# Mutations in a minibinder against glucose 1-dehydrogenase

The target was a bacterial glucose 1-dehydrogenase.

Target sequence: MKDFEDKVALVTGGASGIGAATAKLLARRGARVVLADMNAEKLSVVKAEIEAEGGMATIAVCNVTRDEDIAAAVTTAVETYGKLDYGVNNAGITGPIGPLVDYDLEAARSIVNIDLMAVISCMKEELKVMVPAGCGAIVNTSSIWGLTAGANFVAYTAAKHGVSGATKAAALEVAEQGIRINAIAPGFTYTPMISDQGLSIQKDSEAYKAGAANHPMNRWGEPEDMAQGIAWLLSDAASFTTGTILSIDGGFVAR

Starting minibinder: MKQYTQYAKYPEEIKNLLNELVDLQNSDEPLDIPRLKELLDQIIDHKDEIDPSDLGTILFWLAQQ

Here is the predicted structure of the unmutated complex.
Amino acid sequence: MKDFEDKVALVTGGASGIGAATAKLLARRGARVVLADMNAEKLSVVKAEIEAEGGMATIAVCNVTRDEDIAAAVTTAVETYGKLDYGVNNAGITGPIGPLVDYDLEAARSIVNIDLMAVISCMKEELKVMVPAGCGAIVNTSSIWGLTAGANFVAYTAAKHGVSGATKAAALEVAEQGIRINAIAPGFTYTPMISDQGLSIQKDSEAYKAGAANHPMNRWGEPEDMAQGIAWLLSDAASFTTGTILSIDGGFVAR
Amino acid sequence: MKQYTQYAKYPEEIKNLLNELVDLQNSDEPLDIPRLKELLDQIIDHKDEIDPSDLGTILFWLAQQ
């Protein structure tokens, strides 16, 4: 299916995990993709994988804490591919964990800057193109902790609730302008770092089973589970969906 | 060396494992994947002695890496 033929997407956090899976899926469905991340080496691998399947991608080395890097990534889309139809604002970190009473507030500020302020900055730069064009769709990566909370994650939870709130506010502002803005809220995700590019945690291990048990479906999500949800939210099949935070979490937050 | 209060309730062996994990999480240096894997295996060997909420916190953090 080539329902993204002639569409141009920017994907932040595109070098790994959910971002890489999303970029590959969009490219497989006909989109031209700008891959934005700090890790130039991993970006080159993802670009090569897309091109090996006949897709089109280019790289923007981007630190999302720098507004000028975000602006440059959007400029890359317009200069390379002539427009920007989709923004996938996926870059983020969890940061350190611990009780609020002992928490390092500089680490907390860093989490807020990366996970929340960067998303706001990305939406701002993407909308500078999409509003004059009268069309576009944005998906932000929130979290299950952007809908509910976990102890010892105060800064991450605050930032991801902020992403959920910013998604709603931005969606309302541009709804009559042909632009839709949504977020996903992933559960535990079985990324290559967990599986075979780092920790080698196998699905039959006790560690995997312990994480799986947190989800009513009794498994971790896959990066492709998130990519499919993002692709749907970007597509015309989601034409009446804006301002929503879509949980893709195996039932985690429904309880 | 930093003292972390969230794991103070555990016996010394388990507390040392969990505190080293926090040191890895809080480090400005690149994540030491081989040591993290060893540490996770040791922590999982003690899973029945670790509160489910603490184990869940660790696994959620891991899932975001």

Every structure and binding outcome here was predicted rather than measured.

## Step 1: N26L, F60I and A63K

Together, N26L, F60I and A63K were predicted to bind worse, so the start remained the working design. The binder's Phe60 had sat among target Ile144, Trp145, Phe153, Tyr156 and Phe188, its Ala63 against target Phe188 and Trp220, and its Asn26 just within reach of target Pro96. The variant could not be placed reliably. Losing the ring or crowding position 63 may have hurt, but no mutation was isolated.

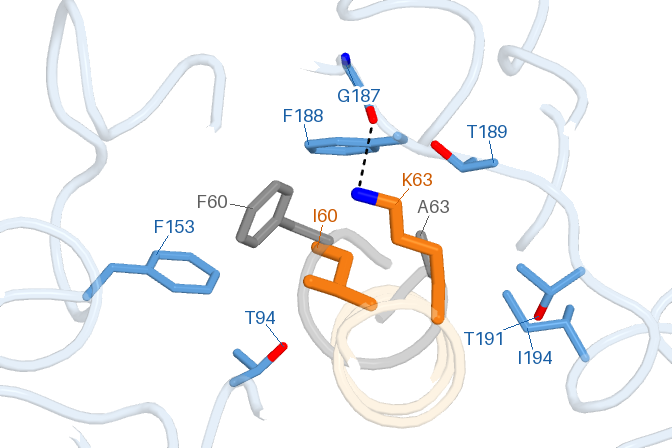
F60I and A63K near target Phe153 and Phe188, with old side chains gray, new ones orange and target residues blue. Only one of the repeated predictions is pictured each time, with dashes for its possible hydrogen bonds; the text follows the consensus of the predictions, so the two can differ.

## Step 2: T5H

T5H left predicted binding about the same and was dropped. From a binder loop, Thr5 had rested against target Asp102 and hydrogen-bonded to it. Histidine, which can also donate a hydrogen bond, did both jobs.

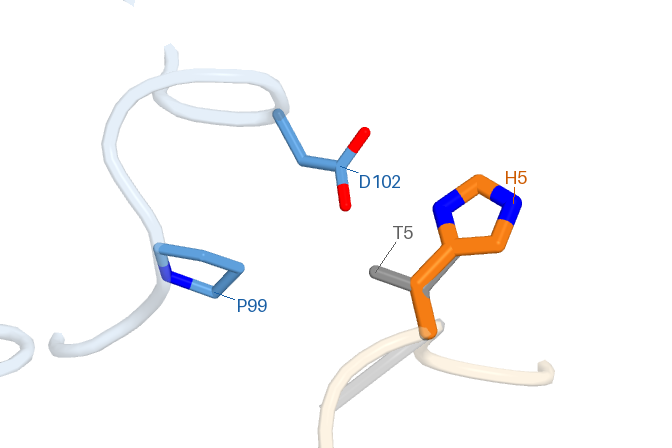
T5H beside target Pro99 and Asp102.

## Step 3: I44V

With I44V, expected affinity hardly moved, and Ile44 stayed. On binder helix 2, the shorter valine still met target Ala207 and also touched Glu206. Elsewhere, binder Leu59 gained contacts while Ala63 lost target Phe188, apparently an even trade.

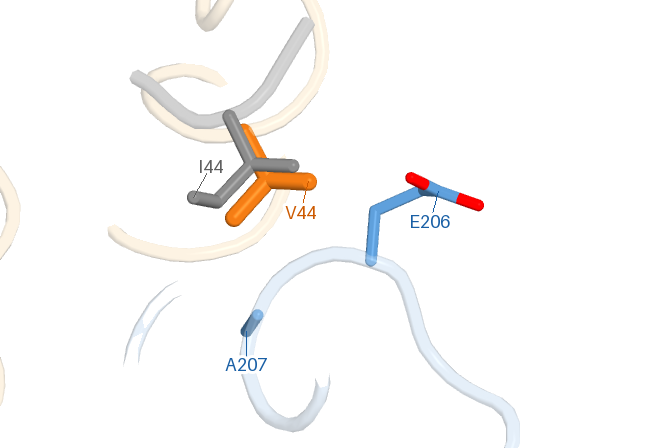
I44V next to target Glu206 and Ala207.

## Step 4: N26V

N26V gave a comparable predicted binder and was not kept. Valine, on helix 1, settled against target Pro96, which asparagine had only grazed, and binder Gln25 gained a hydrogen bond to the backbone of target Ile97. A nonpolar side chain suits a proline ring, yet the added contacts brought no evident benefit.

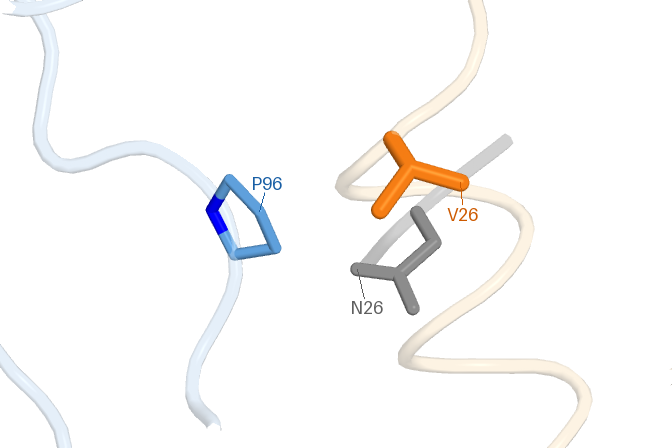
N26V alongside target Pro96.

## Step 5: A63S

A63S was expected to enhance affinity, and it entered the working design. On helix 3, serine preserved alanine's contacts with target Phe188 and Trp220 and also reached Thr189. Its small hydroxyl probably suited this partly polar spot, although no hydrogen bond was seen.

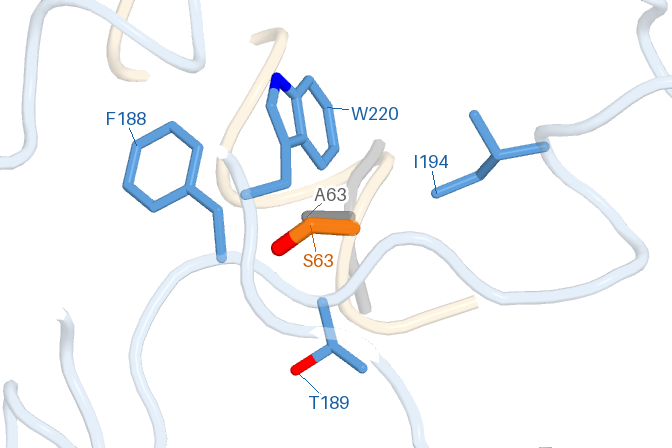
A63S among target Phe188, Thr189 and Trp220.

## Step 6: S63L

At the same position, S63L made a far poorer predicted binder, so serine stayed. Serine had fitted against target Phe188, Thr189 and Trp220, whereas leucine yielded no trustworthy complex. Hydrophobic bulk can look attractive beside aromatic rings, but here there was probably no room for it.

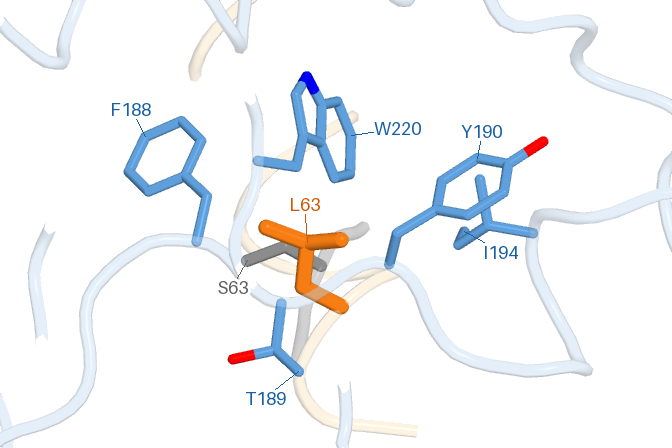
S63L with target Phe188, Thr189, Ile194 and Trp220.

## Step 7: K47G, T57I and S63E

Combining K47G, T57I and S63E was predicted to diminish binding sharply, and all were discarded. Binder Lys47 had touched target Glu206, and binder Thr57 had met target Ile97 and Phe153; the new arrangement was too uncertain to read. A long, charged glutamate in serine's niche would fit the crowding explanation, although glycine can also destabilize a helix, and the blame could not be divided.

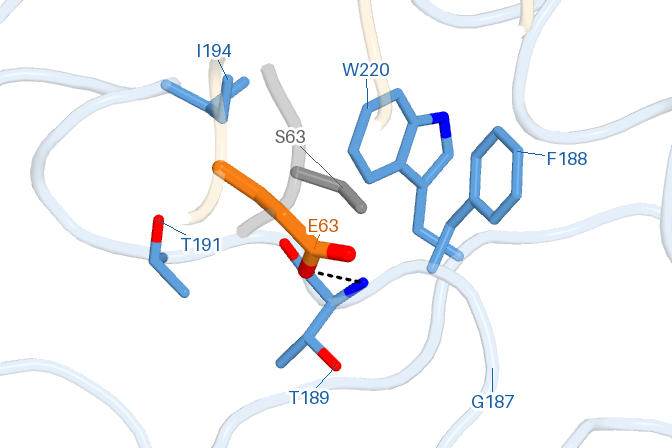
S63E near target Phe188, Thr189 and Trp220.

## Step 8: F60V

F60V alone was expected to reduce affinity greatly, and Phe60 was retained. Its ring had nestled among target Ile144, Trp145, Phe153, Tyr156 and Phe188. With valine, the binder found no dependable placement, suggesting that a short, branched side chain could not fill this largely aromatic pocket.

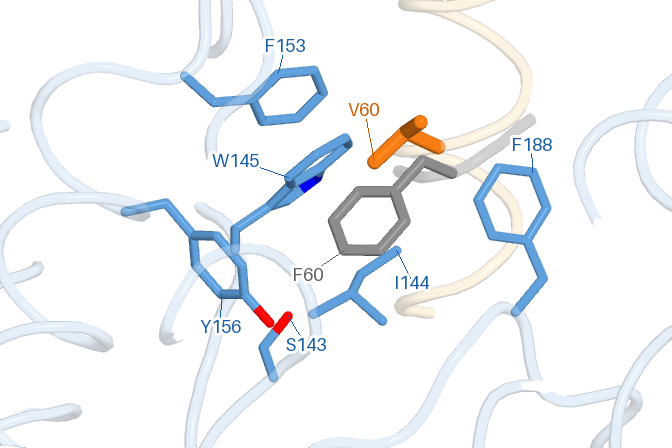
F60V amid target Ile144, Trp145, Phe153, Tyr156 and Phe188.

## Step 9: D54E, L55V and F60W

The variant carrying D54E, L55V and F60W was predicted to bind about as well as the working design and was set aside. Tryptophan kept phenylalanine's aromatic partners, though not target Ile144, so the pocket seemed to accept another ring. Binder Glu54 lost aspartate's faint touch on target Asn152, and position 55 still only skimmed target Ala210. Elsewhere, binder Leu40 reached target Ile201, while losses included the hydrogen bond from binder Gln64 to target Tyr156.

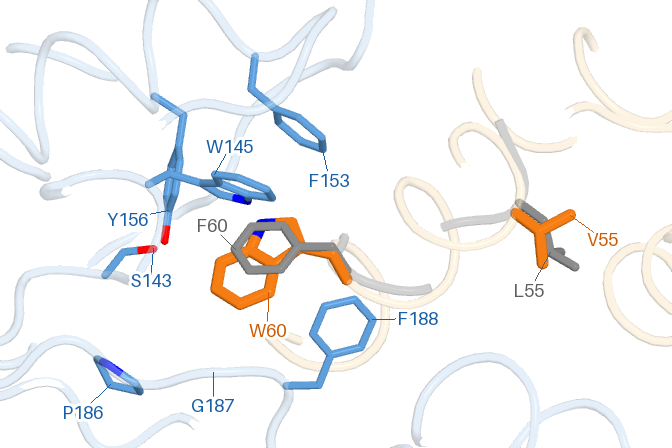
F60W and L55V, with target Trp145, Phe153, Tyr156 and Phe188.

## Step 10: K47R, L55I and T57D

K47R, L55I and T57D together were predicted to boost binding, and all were carried forward. Binder Arg47 formed a salt bridge with target Glu206, which lysine had merely touched in the working design. Asp57 kept threonine's contacts with target Ile97 and Phe153 and added a hydrogen bond to Asn152, while binder Ile55 remained marginal.

Binder Gln25 and Trp61 also gained hydrogen bonds to the target backbone, though Gln64 lost its bond to target Tyr156. The new polar pairings plausibly helped, but no single mutation could take the credit.

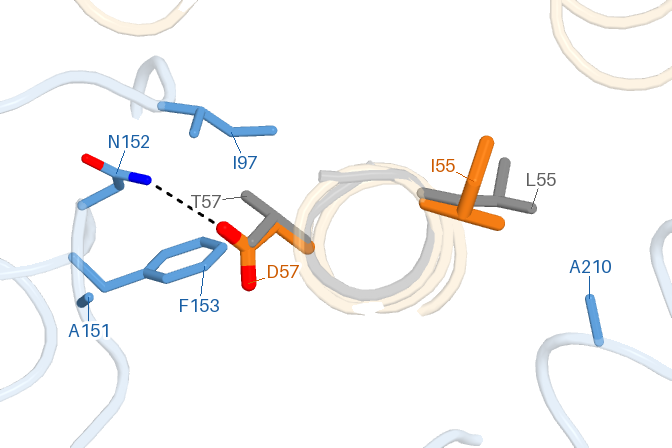
T57D and L55I, with target Ile97, Asn152, Phe153 and Ala210.

## Step 11: L36A

L36A produced a far better predicted binder and joined the working design. On helix 2, leucine had leaned on target Leu199, which alanine scarcely reached. Meanwhile, binder Asn26 gained a hydrogen bond to the backbone of target Ile97, binder Gln64 recovered its bond to target Tyr156, and the binder's Thr5 and Gln6 lost contacts. Trimming the side chain may have let the binder seat differently, but the contacts alone did not explain so large a gain.

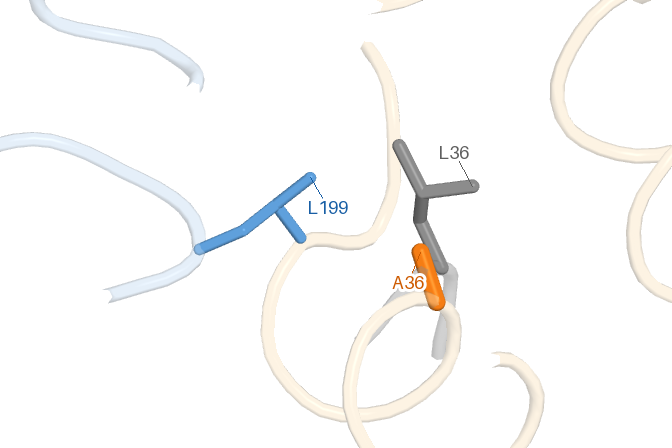
L36A opposite target Leu199.

## Step 12: R47Q

R47Q had little effect on expected affinity, and arginine stayed. Glutamine gave up the salt bridge to target Glu206 and only brushed that residue and Ala210. The charge pair therefore seemed dispensable here, a reason for caution in crediting it for step 10.

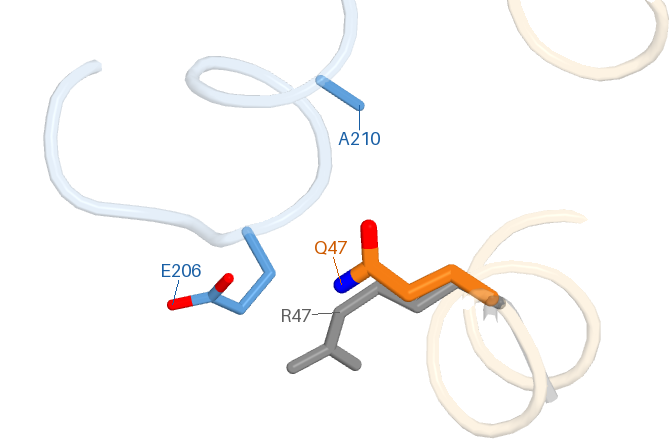
R47Q near target Glu206 and Ala210.

## Step 13: D57A

After D57A, predicted binding was essentially unchanged, and Asp57 was kept. Alanine still lay against target Phe153 but could not hydrogen-bond to Asn152, and binder Phe60 lost touch with target Thr94. The hydrogen bond apparently added little, perhaps because polar groups must shed water to pair.

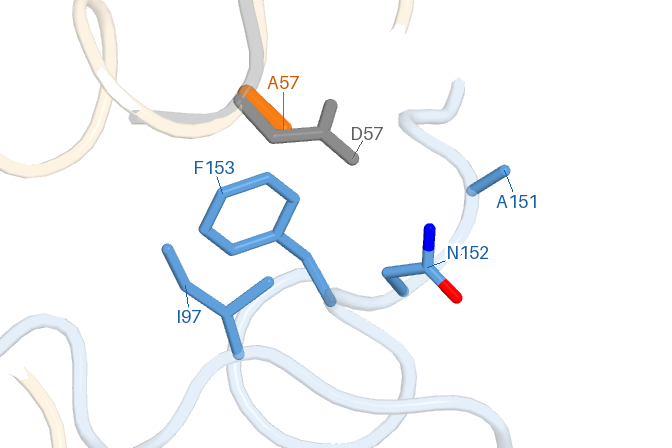
D57A beside target Asn152 and Phe153.

## Step 14: L62F

L62F was predicted to bind neither better nor worse, so leucine remained. On helix 3, phenylalanine held the contact with target Leu199 and extended to Met193, but binder Ile33 lost its own contact with that leucine. The larger side chain seemed to redistribute hydrophobic packing without improving it.

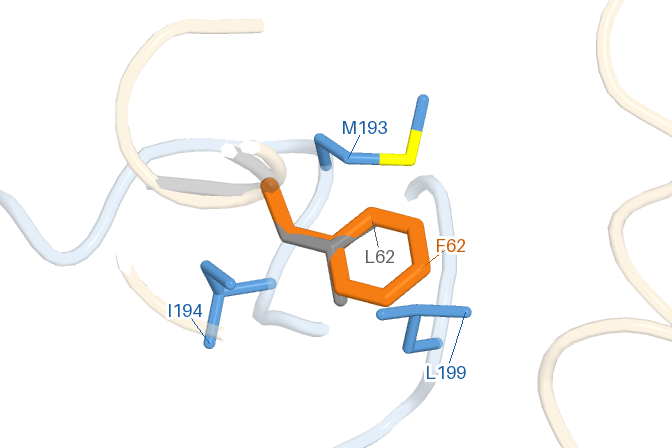
L62F with target Met193, Ile194 and Leu199.

## Step 15: Q6M, N26D and Q65A

As a set, Q6M, N26D and Q65A were expected to reduce affinity and were rejected. Binder Met6 lay along target Ile97, Gly98, Pro99 and Asn152, where glutamine had made only glancing contact. However, Asp26 lost asparagine's hold on target Pro96 and the Ile97 backbone, and binder Ala65 largely let go of target Met193.

Binder Trp61 also lost target Thr94 and its hydrogen bond to the Gly95 backbone. These losses may have outweighed the methionine's packing and new hydrogen bonds from binder Gln25 and Ser63, though the mutations were not separated.

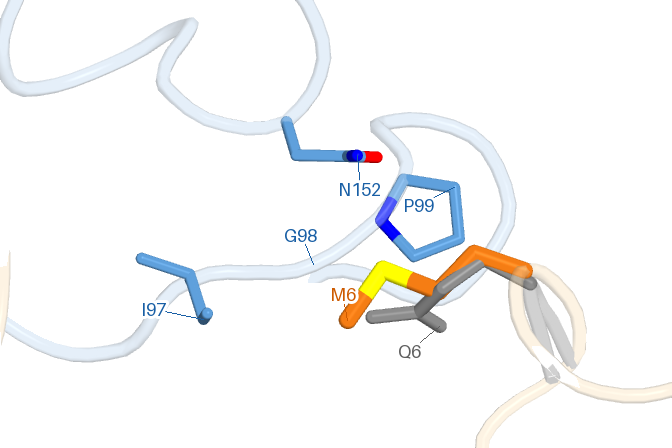
Q6M along target Ile97, Gly98, Pro99 and Asn152.

## The design with L36A, K47R, L55I, T57D and A63S

The best design overall was the working design from step 11, predicted to bind far better than the start.

Final sequence: MKQYTQYAKYPEEIKNLLNELVDLQNSDEPLDIPRAKELLDQIIDHRDEIDPSDIGDILFWLSQQ

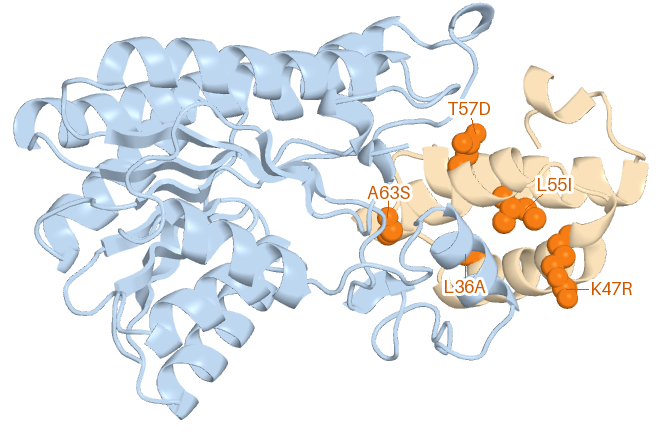
The whole final complex, with the target pale blue, the binder pale orange and side chains that differ from the start as orange spheres.

## What this target wanted from a binder

The predictions favored an interface centered on binder helix 3. Position 60 called for an aromatic ring in the pocket lined by target Trp145, Phe153, Tyr156 and Phe188. Position 63 called for a small side chain, with serine ahead of alanine. Nearby, binder Leu59 supplied hydrophobic packing and Trp61 and Gln64 supplied hydrogen bonds, though none of these was varied.

On helix 2, the predictions strongly favored alanine over leucine at position 36, facing target Leu199. Binder positions 5, 26, 44, 47, 57 and 62 each tolerated a single substitution, and an extra contact or salt bridge did not reliably raise predicted affinity. The choices to avoid were a short aliphatic residue at position 60 and bulk at position 63, probably including long, charged side chains.